A protein surface crowded with charged and polar side chains poses a chemical problem: a binder must make up for the water it displaces while finding enough nonpolar surface to bury. The site here, on a RidA family protein from Pseudomonadota, combines largely polar loops with a helix in which leucines lie among charged residues. The binder is a nanobody.

Target sequence: MAEIRRLQSNPRMSGAVVHNGVVSLSGQVAIDHRGGVVADQVREVLERIDLLLAEAGADKSRLLTANLYLADIASLGVLNAAWDRWVVPGCTPTRTTIQAVLASPDYAVEIAVTAALD

Starting nanobody: QLQLVESGGGLVQAGGSLRLSCTASGFTGRAGWFRQGPGKEREFVASISYFGGRTYYADSVKGRFTISRDNAKNTLYLQMNSLKSEDTAVYYCATQYFGDDDIYNERFYSYWGKGTRVTVSS

Predicted complex (target, then binder):
Amino acid sequence: MAEIRRLQSNPRMSGAVVHNGVVSLSGQVAIDHRGGVVADQVREVLERIDLLLAEAGADKSRLLTANLYLADIASLGVLNAAWDRWVVPGCTPTRTTIQAVLASPDYAVEIAVTAALD
Amino acid sequence: QLQLVESGGGLVQAGGSLRLSCTASGFTGRAGWFRQGPGKEREFVASISYFGGRTYYADSVKGRFTISRDNAKNTLYLQMNSLKSEDTAVYYCATQYFGDDDIYNERFYSYWGKGTRVTVSS
């Protein structure tokens, strides 16, 4: 039976779940830069992803999938500029990007990823 | 797993100061301090966001305690000034990965240290 590892868990959810050599992250939003400009929020979200992948033993060269949610699709250019600087050449994940109403009006972006651990 | 280790507790006279430290193998989110006095339930003391831009304090410690962090050293600090006998407690550091909405609720902190004892004598 494959073990399920749960990282950064609380009664509502886990920050990361590892099963069968795949780590899945909950959607990441900006906390420090909450309510701030979209560029700062994207930078924080990508840094939070880096930290949580590292805790799980993975990194962004191992990304598999990415779901990107924008409060305003007009911010796509700002998102892509930061994203393109952040990804590892040759190691880009599958990507879906849409506009959505996020859990708080203070959030400009939310990103959920999966990565390979094996 | 993330391991948190508190230090800096001890015996101090009322009016005095102590600085608590919490060292972790890595902080990935909000970090905070809780305390448990004799015969009491554990209570929130202070918290700080990962990048340090948002701090929160229990009313009972505002103006006397200062939380800070040094992410390069993976260290959280609690500077405690003007100590009172009612500050006597075991102080715990803890981390919370998610959001501002549950910062006061210990159930939403994912990793905890074993605590360091602070005794304030009159």

All structures and outcomes here are computed predictions, and none comes from an experiment. Numbering is sequential along each chain and follows no antibody scheme. At each step a script makes replacements in the template, the best design so far. Replacements always belong to the binder and fall in or beside its binding loops, CDR1, CDR2 and CDR3.

The first step, T95K with R107L, is far inferior by the score. In CDR3, Thr95 has no steady target contact, and Arg107 only grazes target Asn10 and Pro11. The variant cannot be placed reliably on the target, and these sparse contacts do not explain why.

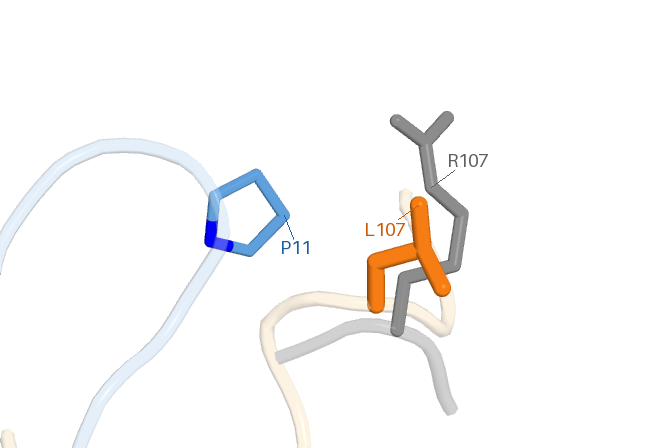
R107L beside target Pro11, with the old side chain gray, the new one orange and the target blue. The close-ups each come from a single predicted structure, whose polar contacts are dashed; some don't hold up in repeat predictions, and the text doesn't count them.

Y97F with D100E leaves predicted binding about the same. In CDR3, Phe97 keeps the tyrosine's packing against target Gln8, Gln28, Arg48 and Leu52 but lacks its hydrogen bond to Gln28. Glu100 gains a salt bridge to target Arg34. The hydroxyl may be dispensable, or the changes may offset each other.

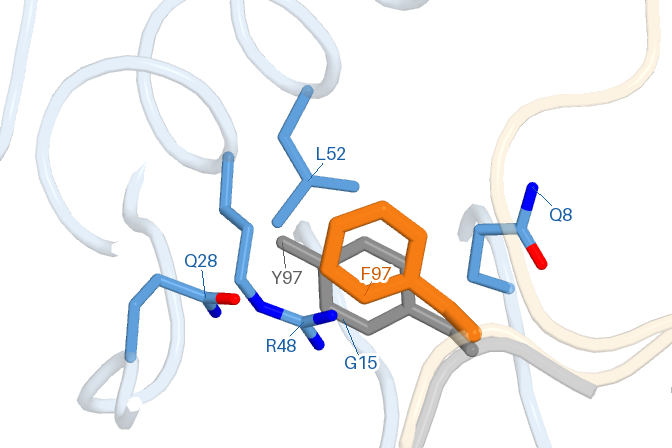
Y97F among target Gln8, Gln28, Arg48 and Leu52.

With Y97S and F108L, predicted binding is weaker. The small Ser97 reaches only target Gln8. Further along CDR3, Leu108 gives up target Pro11, although its backbone bonds to Asn10. Lost aromatic packing is a plausible cause, but the two effects cannot be separated.

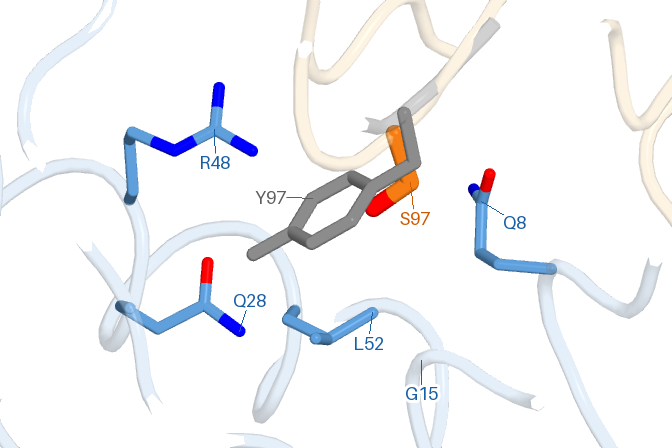
Y97S with target Gln8, Gln28, Arg48 and Leu52.

F98W is level with the template by the score. Phe98 lies against target Met13, Ser14 and Gly15, whereas tryptophan meets only Met13. The broader contact of phenylalanine therefore seems inessential.

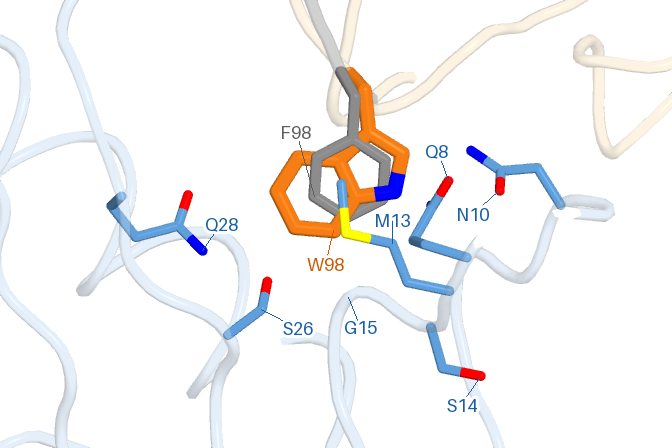
F98W near target Met13, Ser14 and Gly15.

The variant carrying D101Y and R107Q is expected to be a weaker binder. Asp101 has no steady partner, and Tyr101 merely brushes target Arg34, while Gln107 settles against target Pro11. These contacts leave the decline unexplained.

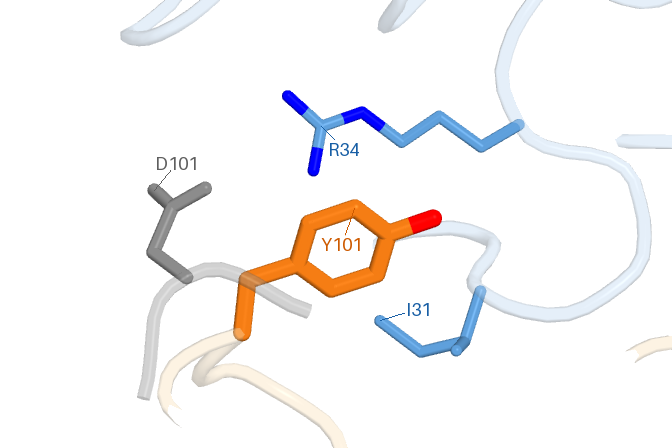
D101Y near target Ile31 and Arg34.

Y97N with R107I is inferior by the score. Asn97 hydrogen-bonds to target Arg48 and still touches Gln8, but loses the ring's packing on Gln28, Arg48 and Leu52. Ile107 rests on target Pro11. A small amide may be a poor substitute for the ring, though neither replacement is isolated.

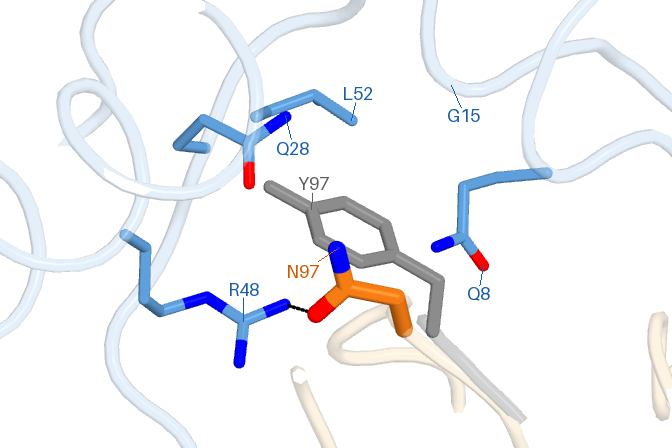
Y97N among target Gln8, Gln28, Arg48 and Leu52.

Pairing T28I with Y97F makes little difference to predicted binding. In CDR1, Thr28 bonds to target Gln8 and touches Leu51. Isoleucine does neither, but binder Phe27 takes up the Leu51 contact, perhaps compensating. Phe97 again preserves the ring's packing.

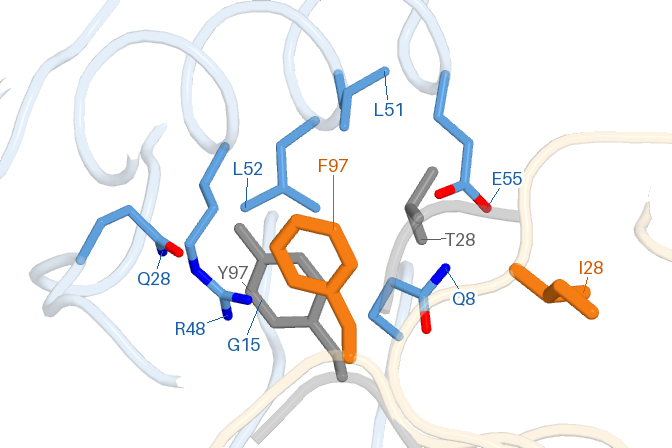
T28I and Y97F with target Gln8, Arg48, Leu51 and Leu52.

S49R with S110H is far inferior by the score. Ser49, at the start of CDR2, bonds to target Asp32, while Ser110 in CDR3 touches target Gln8 and bonds to the Ser9 backbone. No dependable binding arrangement emerges for the variant, possibly because one or both larger side chains crowd the interface.

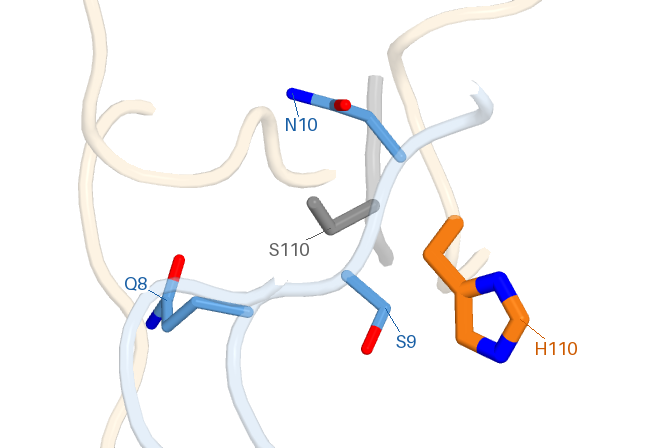
S110H beside target Gln8, Ser9 and Asn10.

S49K alone gives weaker predicted binding. Lysine might seem a natural partner for target Asp32, yet it only leans against it. The serine's hydrogen bond disappears, as do those from binder Gly52 and Gly53 to Asp32 and from binder Arg54 to target Arg34. Fit apparently matters more here than opposite charge.

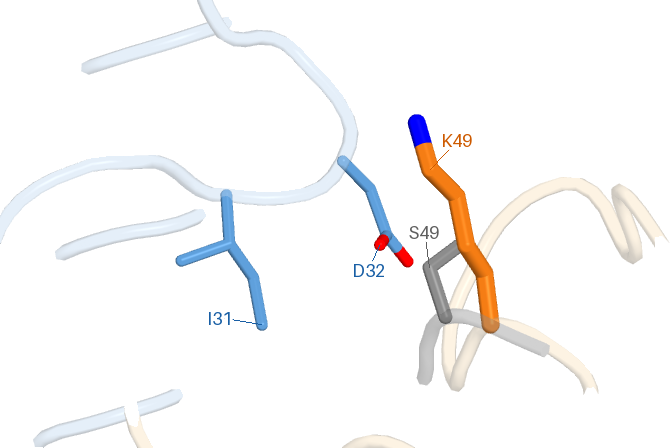
S49K beside target Ile31 and Asp32.

Y97F with D102Y is superior by the score and becomes the template. Phe97 retains its packing. In CDR3, Tyr102 exchanges a salt bridge with target Arg12 for a hydrogen bond and packing, while binder Phe108 loses touch with that arginine. Tyrosine can offer arginine both a flat surface and a polar group, which may help, but the gain belongs to the pair.

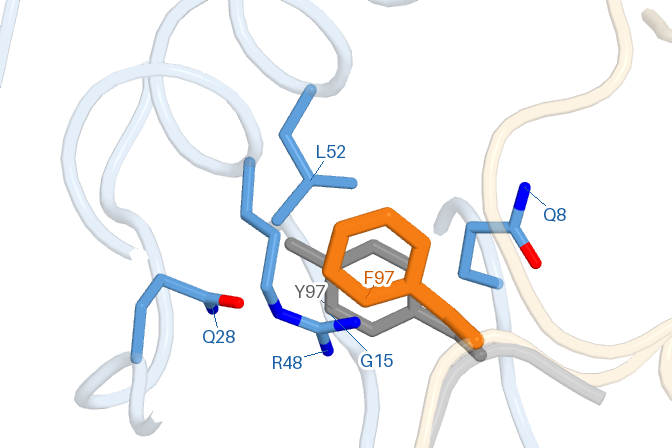
Y97F amid target Gln8, Gln28, Arg48 and Leu52.

After Y102H and F108M, predicted binding is essentially unchanged. His102 loses contact with target Arg12, while Met108 covers target Asn10 and Pro11 as phenylalanine does. This cautions against treating the Tyr102 contact as indispensable.

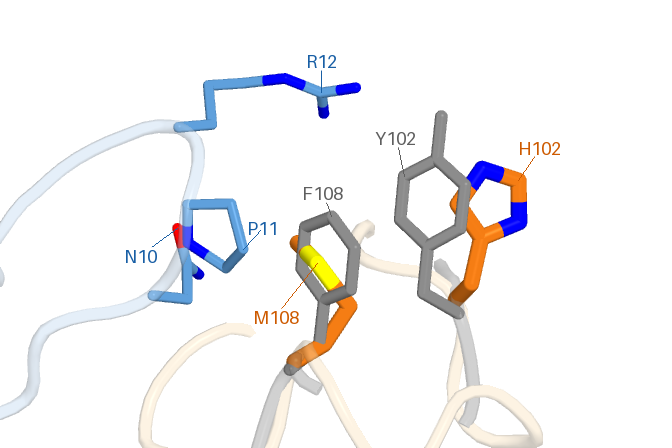
Y102H and F108M with target Asn10, Pro11 and Arg12.

R54Y with R107Y is expected to make a weaker binder. In CDR2, Arg54 bonds to the backbone of target Ile31 and Arg34, whereas Tyr54 simply rests on Asp32. Tyr107 also loosens the contact that Arg107 now makes with target Pro11. Either loss could contribute.

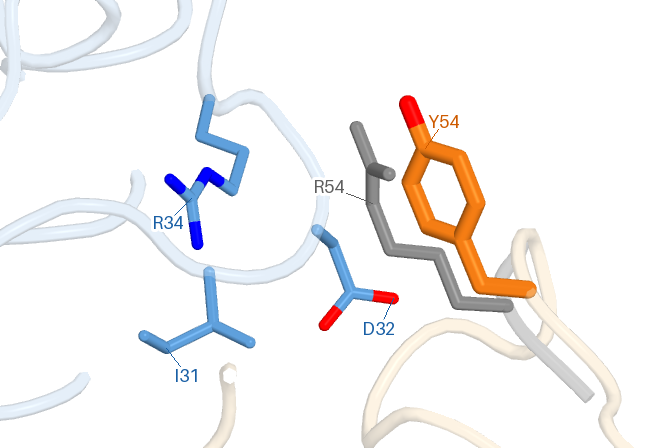
R54Y near target Ile31, Asp32 and Arg34.

With G52L, predicted binding is stronger, and the replacement joins the template. This CDR2 residue keeps its backbone bond to target Asp32 and adds a side chain that lies against Asp32 and His33. Binder Phe51 gains contact with target Arg48, and binder Asp101 forms a salt bridge with target Arg34. These additions appear to outweigh the loss of some neighbouring hydrogen bonds.

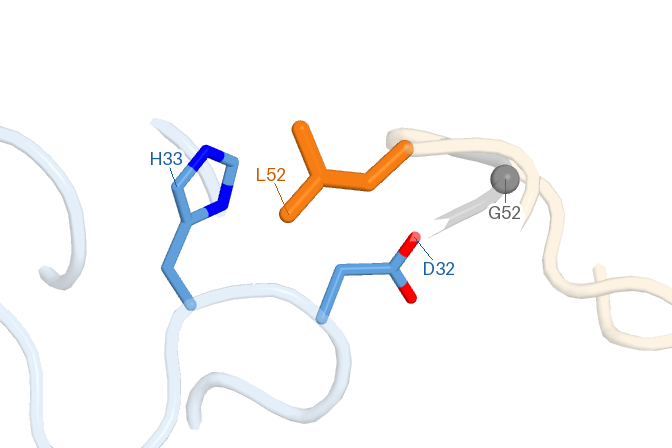
G52L beside target Asp32 and His33.

T28V with R54V is comparable to the template by the score. Val28 still touches target Leu51 but cannot bond to Gln8. Val54 loses the arginine's bond, now to the target Asp32 backbone, and the salt bridge from binder Asp101 also goes. These polar contacts seem expendable in this combination.

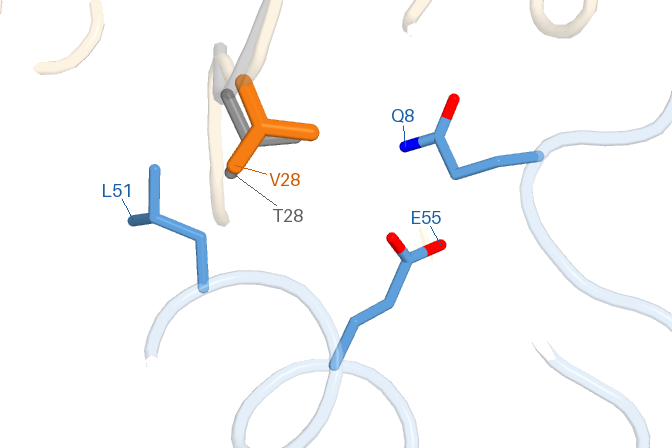
T28V with target Gln8, Leu51 and Glu55.

R54D weakens predicted binding. The bond to target Asp32 and the salt bridge from binder Asp101 vanish, but both also vanish in the valine variant without penalty. A likelier cause is therefore the new negative charge near Asp32.

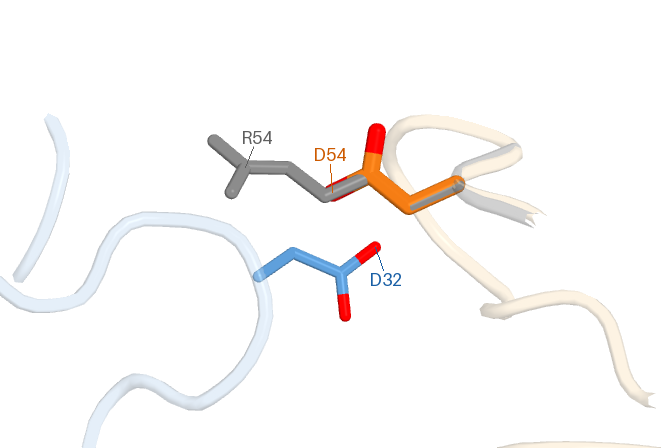
R54D near target Asp32.

F98N with F108W is expected to give a stronger binder, and both replacements are carried forward. Asn98 keeps contact with target Met13 and trades Ser14 and Gly15 for a hydrogen bond to Arg48. Trp108 spans target Asn10, Pro11 and Arg12, and binder Asp100 now touches target Ile31. The new bond, the broader ring or both may be responsible.

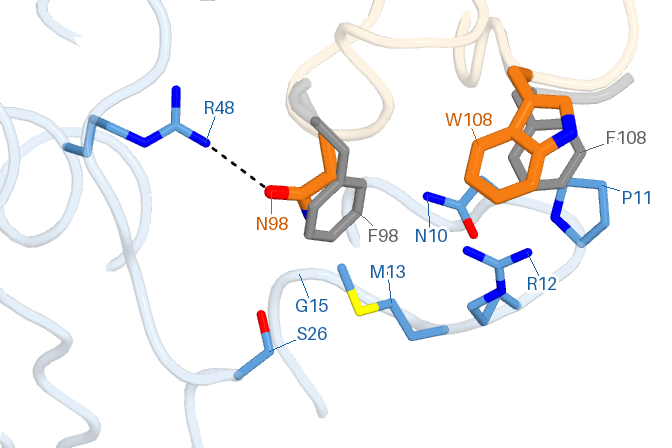
F98N and F108W with target Asn10, Pro11, Arg12, Met13 and Arg48.

F51Y with Y102D is inferior by the score. In CDR2, Tyr51 keeps the phenylalanine's contacts with target Asp32, Glu44, Glu47 and Arg48. Asp102 does not regain its original salt bridge with target Arg12, and binder Asn98 loses its bond to Arg48. Contacts shift at binder positions 100 and 101 too, suggesting a rearranged CDR3, though either replacement could be the cause.

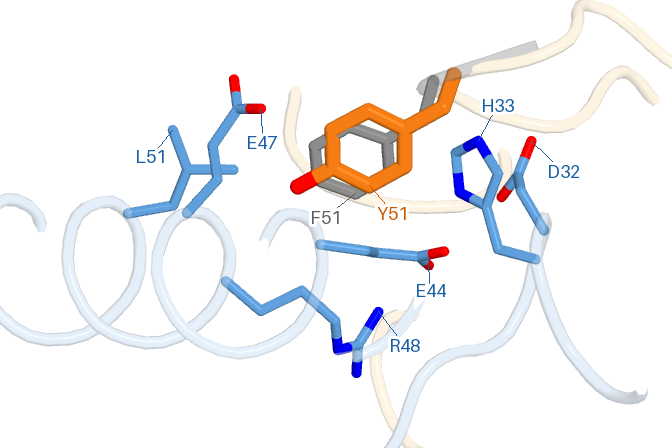
F51Y among target Asp32, Glu44, Glu47 and Arg48.

R54H with F97D is far inferior by the score. In the template, Arg54 bonds to target Asp32, and Phe97 nestles against target Gln8, Arg48 and Leu52. The variant has no trustworthy placement. Putting a charge where a ring meets leucine is plausibly costly, but His54 may contribute as well.

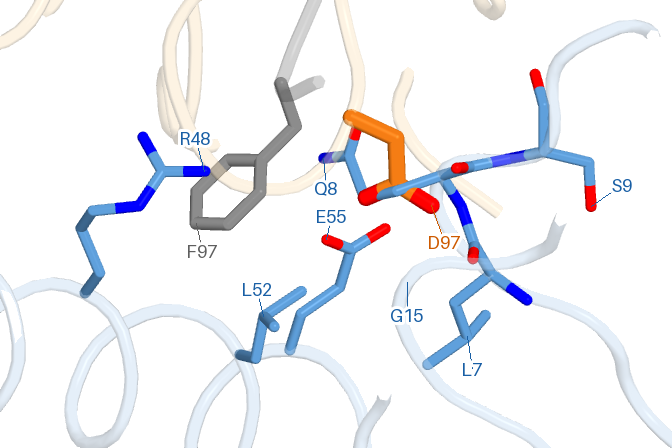
F97D, laid onto the template's pose, with target Gln8, Arg48 and Leu52.

The best design overall carries G52L, Y97F, F98N, D102Y and F108W. It is far superior to the starting nanobody by the score, and its interface is predicted with confidence.

Final sequence: QLQLVESGGGLVQAGGSLRLSCTASGFTGRAGWFRQGPGKEREFVASISYFLGRTYYADSVKGRFTISRDNAKNTLYLQMNSLKSEDTAVYYCATQFNGDDYIYNERWYSYWGKGTRVTVSS

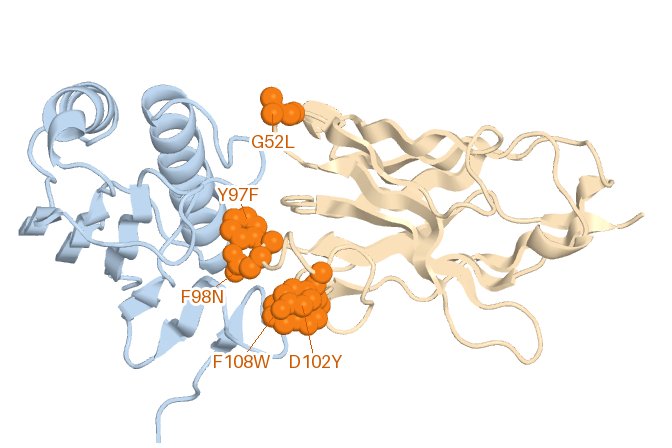
The final complex, with the target pale blue, the binder pale orange and the side chains that differ from the start as orange spheres.

The predictions favor an aromatic ring at binder position 97, set against target Gln8, Arg48 and Leu52, with no evident need for a hydroxyl. Around target Asp32, they favor a small hydrogen-bonding serine at 49 and a leucine at 52, while binder Tyr50 and Phe51 cover the adjoining helix. Along the target loop from Asn10 to Met13, the preferred combination is a polar Asn98, a broad Trp108 and Tyr102, although each enters alongside another replacement. Binder Ser110 and Tyr111 add hydrogen bonds to the target backbone at Ser9 and Gln8.

The choices to avoid, by the same predictions, are long basic side chains at 49 and aspartate at 54. Small polar residues at 97 and replacements of binder Arg107 also appear only in inferior variants, though always with a second change. For all its charge, this site seems to reward close packing supported by well-placed hydrogen bonds more than added charge.